# A nanobody on the strands of a MORN repeat protein

The surface this nanobody covers is a run of β-strands and connecting loops on a MORN repeat protein from Rhodobacterales. It presents a patch of aromatic and aliphatic side chains, an exposed arginine and a cluster of aspartates. All structures and binding effects described here are computed predictions, not measurements.

Target sequence: MMRPLALALCGLAAPLAAQAEQPLTAAEFEARVTGLTLSYENGGRPYGAERYEPGRRVTWSDLDGDCLEGEWFEQAGEICFAYEDGTPLQCWRFYDEGGSLRAVFSEAGGTTLYHTETRDEPLECRGPEVGV

Starting nanobody: EVQLLESGGGEVQPGGSLRLSCAASGFTFSDNSMSWYRQAPGKQREWVSVISRKGNTYYAESVKGRFTISRDNAKNTLYLQMSSLRAEDTAVYYCAKRKKFFPFGAEYWGQGTLVTVKP

The two are predicted to dock like this:
């Protein structure tokens, strides 16, 4: 007679490990943005809006409607933008934060932009209405 | 060459008002958005407000409802009407114009005008 008590191992509910925050892959980013116009800001300051088209085409508009056309592609796990005016290549990491995007610039001193509005309409870029 | 000349700073009591002006030259003023920034002692410069070429206005949350940005295109002048001033509004205020190229920090600004809100 008779039994030592077996210690029941309580099932270990592992404490949550916060999953390491992962930037969007190119496929995830493409699915998220194509066909949309997204406005970007930091701290309430509007920076501009980007229109995303099929074929990874983009149009950036600043606050005054001065537009740059370009394309995006994946490089080294980042989403990189090449604009047609010779602007240096810009590479960003995008994070989906509950339906809003956060974009972190890759260079030292990295700036963050936050997606604030989504529209289905293309951008309106200013024409030569002043100088024509 | 772009030139931006701020004026209208000074000392004021809490709850008081000031109007800042910025005289602009060297570019087509009416074609450009114009901004105000400020820098408190020991802090990084922070954005305060912007007005687009079409007159749409935007404000930092800390000043919304108290500050009003405006422009007079005939005079090439940008304004900031500040009211309900608080001690935390004490700073050097800068008028700014963005360079057209993206990205960040590429702005022209003046030498600034000091606003002091007495404790």
């Amino acid at each position: 007679m008779m039994r030592p008590l077996a210690l029941a191992l309580c099932g270990l509910a592992a404490p949550l490990a916060a999953q390491a925050e992962q930037p969007l892959t190119a496929a995830e980013f493409e699915a998220r943005v194509t066909g949309l116009t997204l406005s970007y800001e930091n701290g309430g300051r509007p920076y501009g809006a980007e229109r995303y088209e099929p074929g990874r085409r983009v149009t950036w508009s600043d606050l005054d409607g001065d537009c740059l056309e370009g394309e995006w592609f994946e490089q080294a796990g980042e989403i990189c933008f090449a604009y047609e005016d010779g602007t240096p290549l810009q590479c960003w990491r995008f994070y989906d934060e509950g339906g809003s995007l956060r974009a972190v610039f890759s260079e030292a001193g990295g700036t963050t932009l936050y997606h604030t509005e989504t529209r289905d309409e293309p951008l309106e870029c200013r024409g030569p209405e002043v100088g024509v | 060459e772009v030139q931006l000349l701020e004026s209208g700073g000074g000392e004021v009591q809490p709850g008081g008002s000031l109007r800042l002006s910025c005289a602009a030259s060297g570019f087509t003023f009416s074609d450009n958005s114009m901004s105000w920034y400020r820098q408190a002692p020991g802090k990084q410069r922070e954005w305060v407000s912007v007005i687009s070429r079409k007159g749409n206005t935007y404000y930092a949350e800390s000043v919304k409802g108290r500050f009003t940005i405006s422009r007079d295109n005939a005079k090439n002048t940008l304004y900031l009407q500040m009211s309900s001033l608080r001690a935390e509004d004490t700073a050097v205020y800068y008028c700014a114009k963005r360079k057209k190229f993206f990205p960040f920090g590429a702005e022209y600004w003046g030498q600034g005008t000091l606003v002091t809100v007495k404790p």

Numbering is sequential along each chain and follows no antibody scheme. At the start, the binder's framework and CDR2 lie against target R45 and P46, CDR1 and CDR2 reach target D64, and CDR3 sets F104 against target Y47, W92, T111 and L113. Each mutant is compared with the reference, the best design so far. Replaced residues always belong to the binder, and the residues they touch to the target.

## CDR3 and the aromatic patch

The first mutant, P103D, replaces a proline that only grazes target Q90. The prediction is that it leaves the binder binding more tightly, and it becomes the reference. The aspartate sits near target E107, a like charge, which hardly explains a gain. But the pose shifts: CDR1 gives up hydrogen bonds, while binder S52 bonds to target D64 and binder R53 forms salt bridges with target D62 and D64. The benefit may come from this reseating.

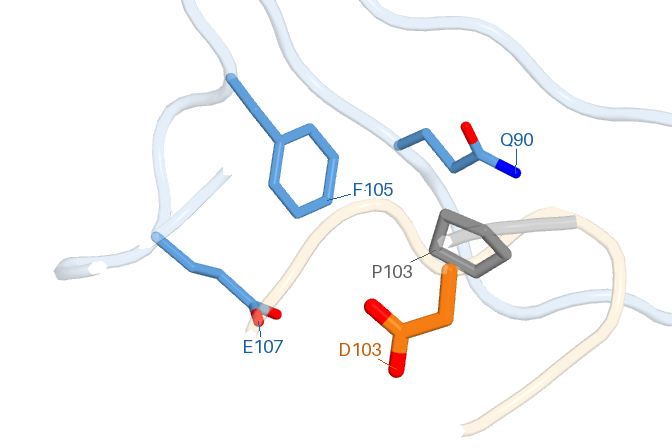
P103D beside target Q90, F105 and E107, with the old side chain gray, the new one orange and target residues blue. Throughout, dashed lines are the polar contacts of just the one model drawn; the text goes by what most predictions agree on, which may be fewer bonds.

Next come S52T and F102P together. The serine hydrogen-bonds to target D64, and the phenylalanine lies against W60 and L68 with its backbone bonded to Q90. As far as predicted binding goes, the pair is beneficial, and both are carried forward. T52 keeps the hydrogen bond and adds packing against target L63 and D64; P102 keeps the backbone bond and meets L68, Y83, T87 and Q90. An added methyl group and a stiffer loop could each help, but their shares cannot be separated.

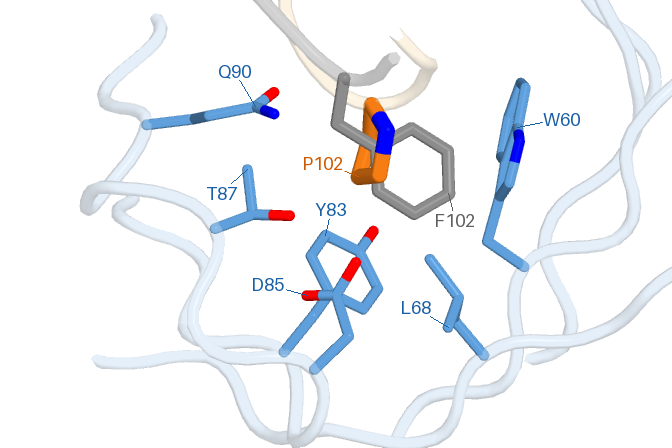
F102P among target W60, L68, Y83, T87 and Q90.

S35E with F101V replaces a serine hydrogen-bonded to target R45 and a ring resting on Y47 and W60. If these replacements are made, binding is expected to be poorer. E35 forms a salt bridge with R45, while V101 touches target L68 and T87 instead of the aromatics. Lost ring packing may outweigh the new charge pair, though the glutamate could carry its own cost.

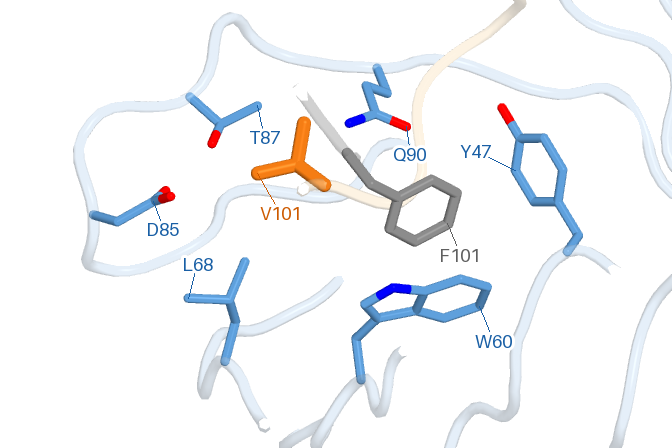
F101V with target Y47, W60, L68 and T87.

G105D puts a side chain on a glycine that brushes target F105, E107 and G110. In the model, this leaves the binder binding far less tightly. The aspartate hydrogen-bonds to target T111, and binder P102 loses touch with target L68. These contacts do not account for so large a drop; perhaps this version of the loop needs glycine's flexibility or small size.

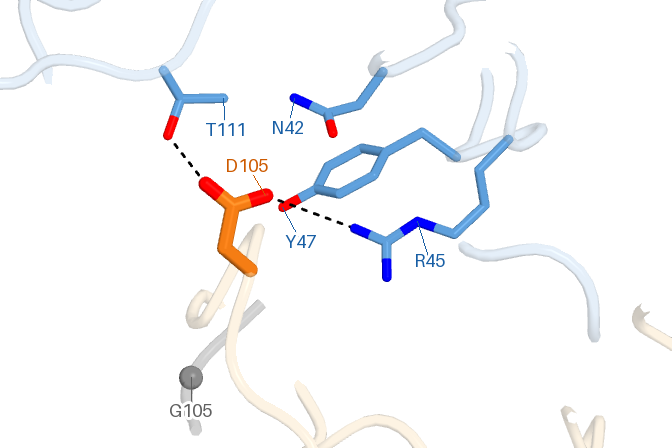
G105D near target N42, R45, Y47 and T111, with the old binder superimposed on the new pose.

## CDR2, the aspartate cluster and the flank of CDR3

One mutant combines R53E, N56D and F101M. R53 makes salt bridges with target D62, D64 and D66, N56 hydrogen-bonds to D64, and F101 rests on Y47 and W60. For computed binding, the combination is strongly detrimental. No reliable pose emerges, so there are no new contacts to read. Repulsion between the added carboxylates and the target's aspartates is a natural suspect, although the ring is lost as well.

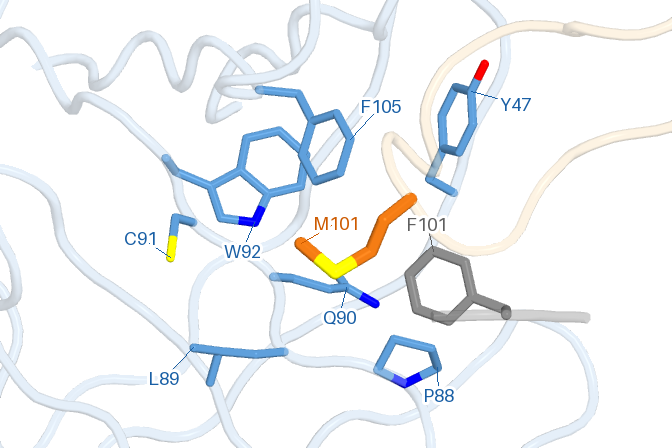
F101M laid onto the reference pose, with target Y47, Q90, W92 and F105.

K54N replaces a lysine that pairs with target D66, lies against D64 and bonds to it through the backbone. With this replacement, binding is predicted to be much poorer. Again the binder cannot be placed with confidence. Since nothing else is changed, the lysine's charge or reach seems important beside these aspartates.

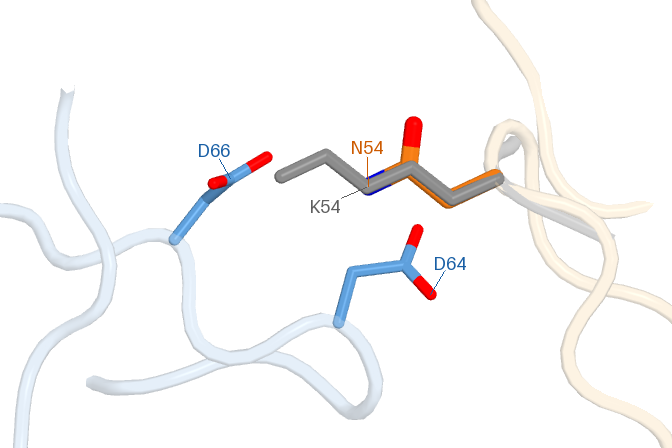
K54N laid onto the reference pose, beside target D64 and D66.

Y58R and G105L replace a tyrosine lying against target P46 and L63 and the glycine near F105, E107 and G110. Together they probably leave the binder binding far less tightly, according to the model. R58 pairs with target E41 and bonds to the backbone of G44, while L105 contacts target Y47, F105 and T111. The pose shifts, however, and binder T52 loses its packing on target L63 and its bond to D64. Either replacement could be unseating CDR2.

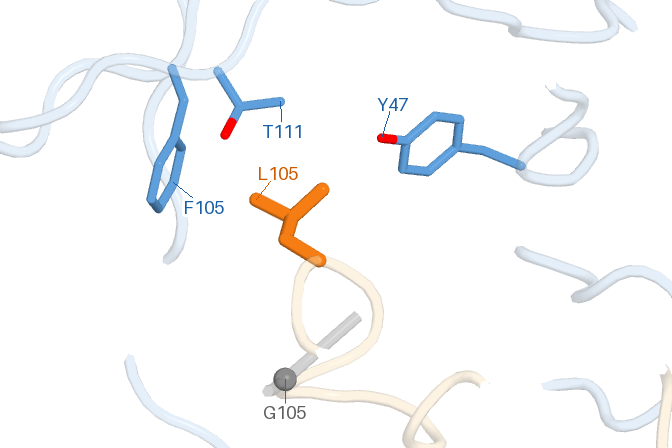
G105L with target Y47, F105 and T111, the old binder superimposed on the new pose.

K54H returns to the lysine that pairs with target D66. As far as modelled binding goes, it is detrimental. Histidine preserves the contacts with D64 but offers D66 a hydrogen bond in place of the salt bridge, and binder R53 loses its salt bridge to D64. Taken with K54N, this suggests that position 54 needs a full positive charge, which a mostly neutral histidine cannot supply.

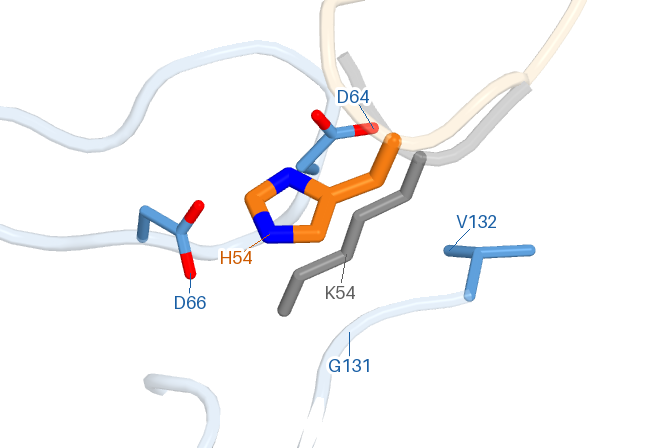
K54H beside target D64, D66, G131 and V132.

## Along CDR3, from target R45 to T111

A106M lengthens an alanine that has only glancing contact with target G109. If it is made, binding is expected to be poorer. The methionine still merely skims G109, and binder F104 loses its packing against target T111. The extra bulk finds no partner and may disturb the neighbouring loop.

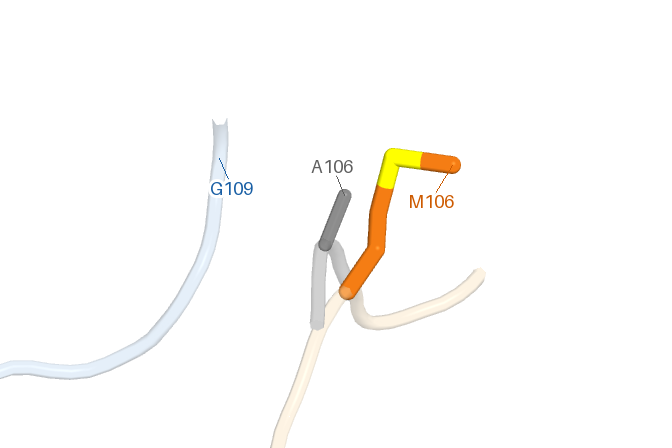
A106M next to target G109.

D103P with F104P restores the original proline near target Q90 and replaces a phenylalanine that contacts Y47, W60, W92, T111 and L113, its backbone bonded to that of T111. The pair is predicted to leave the binder binding far less tightly. The pose shifts, with P103 against target F105 and P104 reaching only Y47 and W92. Proline has neither an aromatic ring nor a backbone NH, which plausibly matters at 104, but this mutant also undoes an earlier gain.

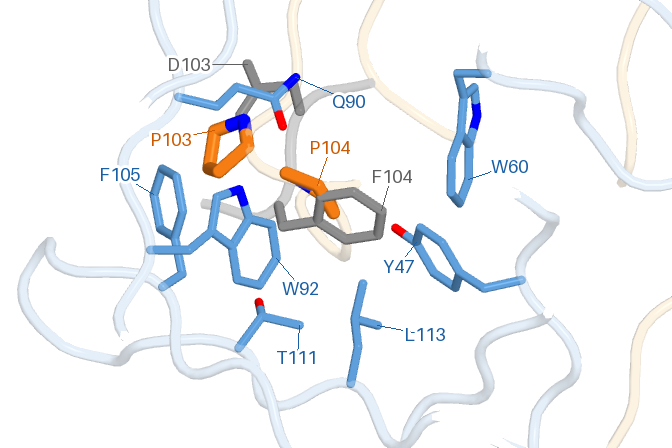
F104P and D103P with target Y47, W60, Q90, W92, F105, T111 and L113.

R98E, G105D and A106I come together. R98 sits close to the like charge of target R45, the glycine brushes F105, E107 and G110, and the alanine skims G109. For predicted binding, the set is beneficial, and this mutant becomes the reference. E98 forms a salt bridge with R45, D105 lightly touches target Y47 and T111, and I106 has no steady partner. Binder F101 gains packing on target L68 and Y83, while binder S35 and Y37 give up their bonds to R45. Turning repulsion into attraction is the likeliest explanation, though R98E is not tested alone.

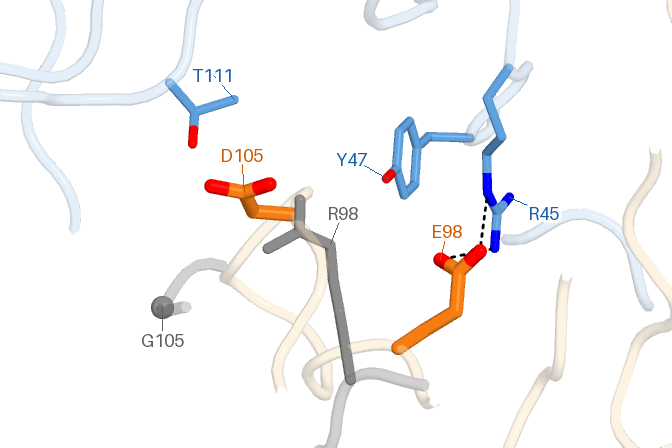
R98E and G105D with target R45, Y47 and T111, the old binder superimposed on the new pose.

D105G takes that aspartate, lightly touching target Y47 and T111, back to glycine. If this is done, computed binding is comparable, and the reference keeps D105. The glycine backbone bonds to target Y47, and binder F104 picks up packing on T111. The preceding gain therefore seems to lie with R98E, A106I or both. The earlier cost of G105D evidently depends on context, since the same residue is tolerated here.

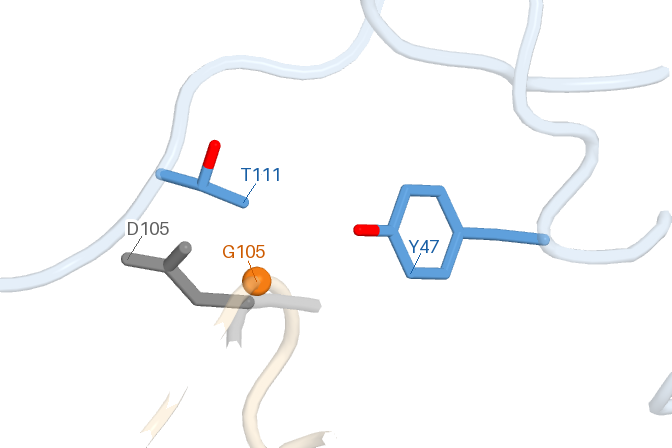
D105G beside target Y47 and T111.

## The CDR3 tip against target W60, L68 and Y83

F101N with P102A replaces a ring now contacting target W60, L68, Y83 and T87 and a proline resting on T87 and Q90. The model has this pair leaving the binder binding less tightly. N101 only grazes target D85 and T87, while A102 meets W60 and Y83 and bonds to Q90 through its backbone. A small polar residue probably covers this hydrophobic patch poorly, and losing the proline may add to the cost.

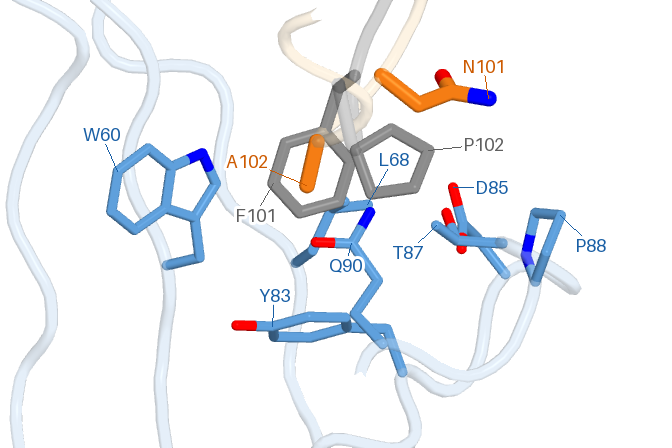
F101N and P102A among target W60, L68, Y83, D85, T87 and Q90.

P102S changes only the proline against target T87 and Q90. As far as predicted binding goes, it is detrimental. Serine makes just faint contact with target W60, L68 and Q90, and binder F101 comes away from W60 and Y83. The proline may serve both to pack and to hold its neighbour's ring in place.

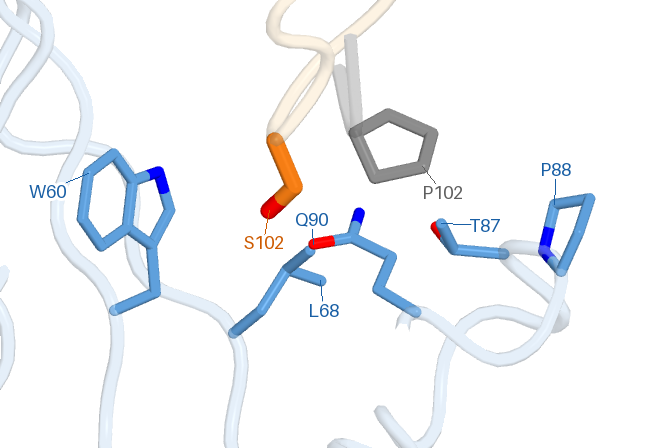
P102S with target W60, L68, T87, P88 and Q90.

E98L, P102F and F104P replace the glutamate paired with target R45, the proline on T87 and Q90, and the ring against Y47, W60, W92 and L113. If all are made, binding is expected to be poorer. L98 lies against R45 without balancing its charge. F102 reaches target W60 and Y83, while binder F101 loses Y83, and P104 touches target Y47, W92, T111 and L113. New backbone bonds to target Y47 and N42 apparently fail to compensate, but no single replacement can be blamed.

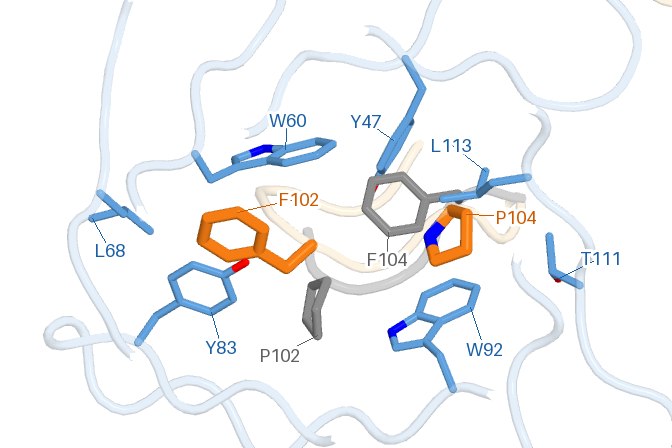
F104P and P102F with target Y47, W60, Y83, W92, T111 and L113.

F101Y adds a hydroxyl to the ring that contacts target W60, L68, Y83 and T87. By prediction, it leaves the binder binding less tightly. The tyrosine keeps W60 and L68 and hydrogen-bonds to target D85, but no longer packs against Y83 or T87, and binder F104 loses target W92. Satisfying the hydroxyl may draw the ring out of its better seat.

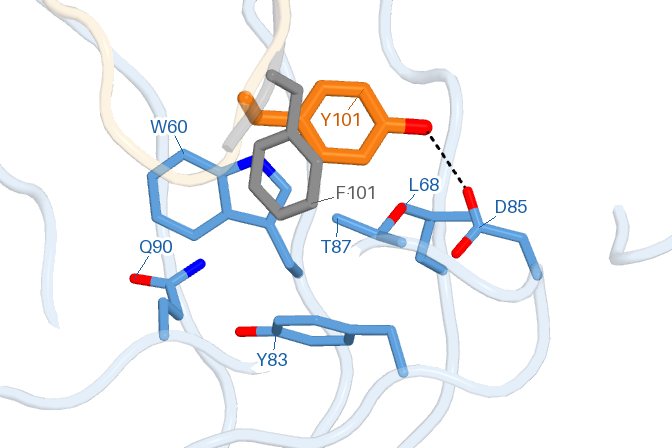
F101Y among target W60, L68, Y83, D85 and T87.

## The whole interface

The best design overall carries S52T, R98E, F102P, P103D, G105D and A106I. It is predicted to bind far better than the starting nanobody, and its interface is modelled with confidence.

Final nanobody: EVQLLESGGGEVQPGGSLRLSCAASGFTFSDNSMSWYRQAPGKQREWVSVITRKGNTYYAESVKGRFTISRDNAKNTLYLQMSSLRAEDTAVYYCAKEKKFPDFDIEYWGQGTLVTVKP

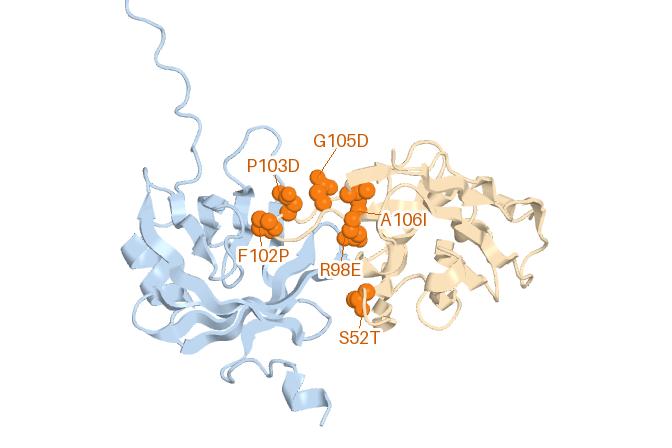
The whole final complex, with the target pale blue, the binder pale orange and side chains that differ from the start as orange spheres.

Against target D62, D64 and D66, the predictions favor a positively charged CDR2: binder R53 and K54 for salt bridges, with T52 and N56 as hydrogen-bond partners. The evidence is cleanest for K54. Around target R45 and P46, they favor the packing of binder W47, V50 and Y58 and, probably, an acidic residue at 98.

On the aromatic patch, they favor phenylalanine at binder 101, where even tyrosine falls short, and proline at 102. Phenylalanine at 104 covers target Y47, W60, W92 and L113, although it is only ever replaced alongside other residues. Aspartate is preferred to proline at 103, perhaps through its effect on the pose.

The predictions argue against neutralizing or reversing CDR2's positive charge, putting small or polar side chains at 101 and 102, and assuming that bulk at 105 or 106 will help, since its effect appears to depend on the rest of the loop. A new hydrogen bond or salt bridge seldom improves modelled binding here when existing packing is lost with it.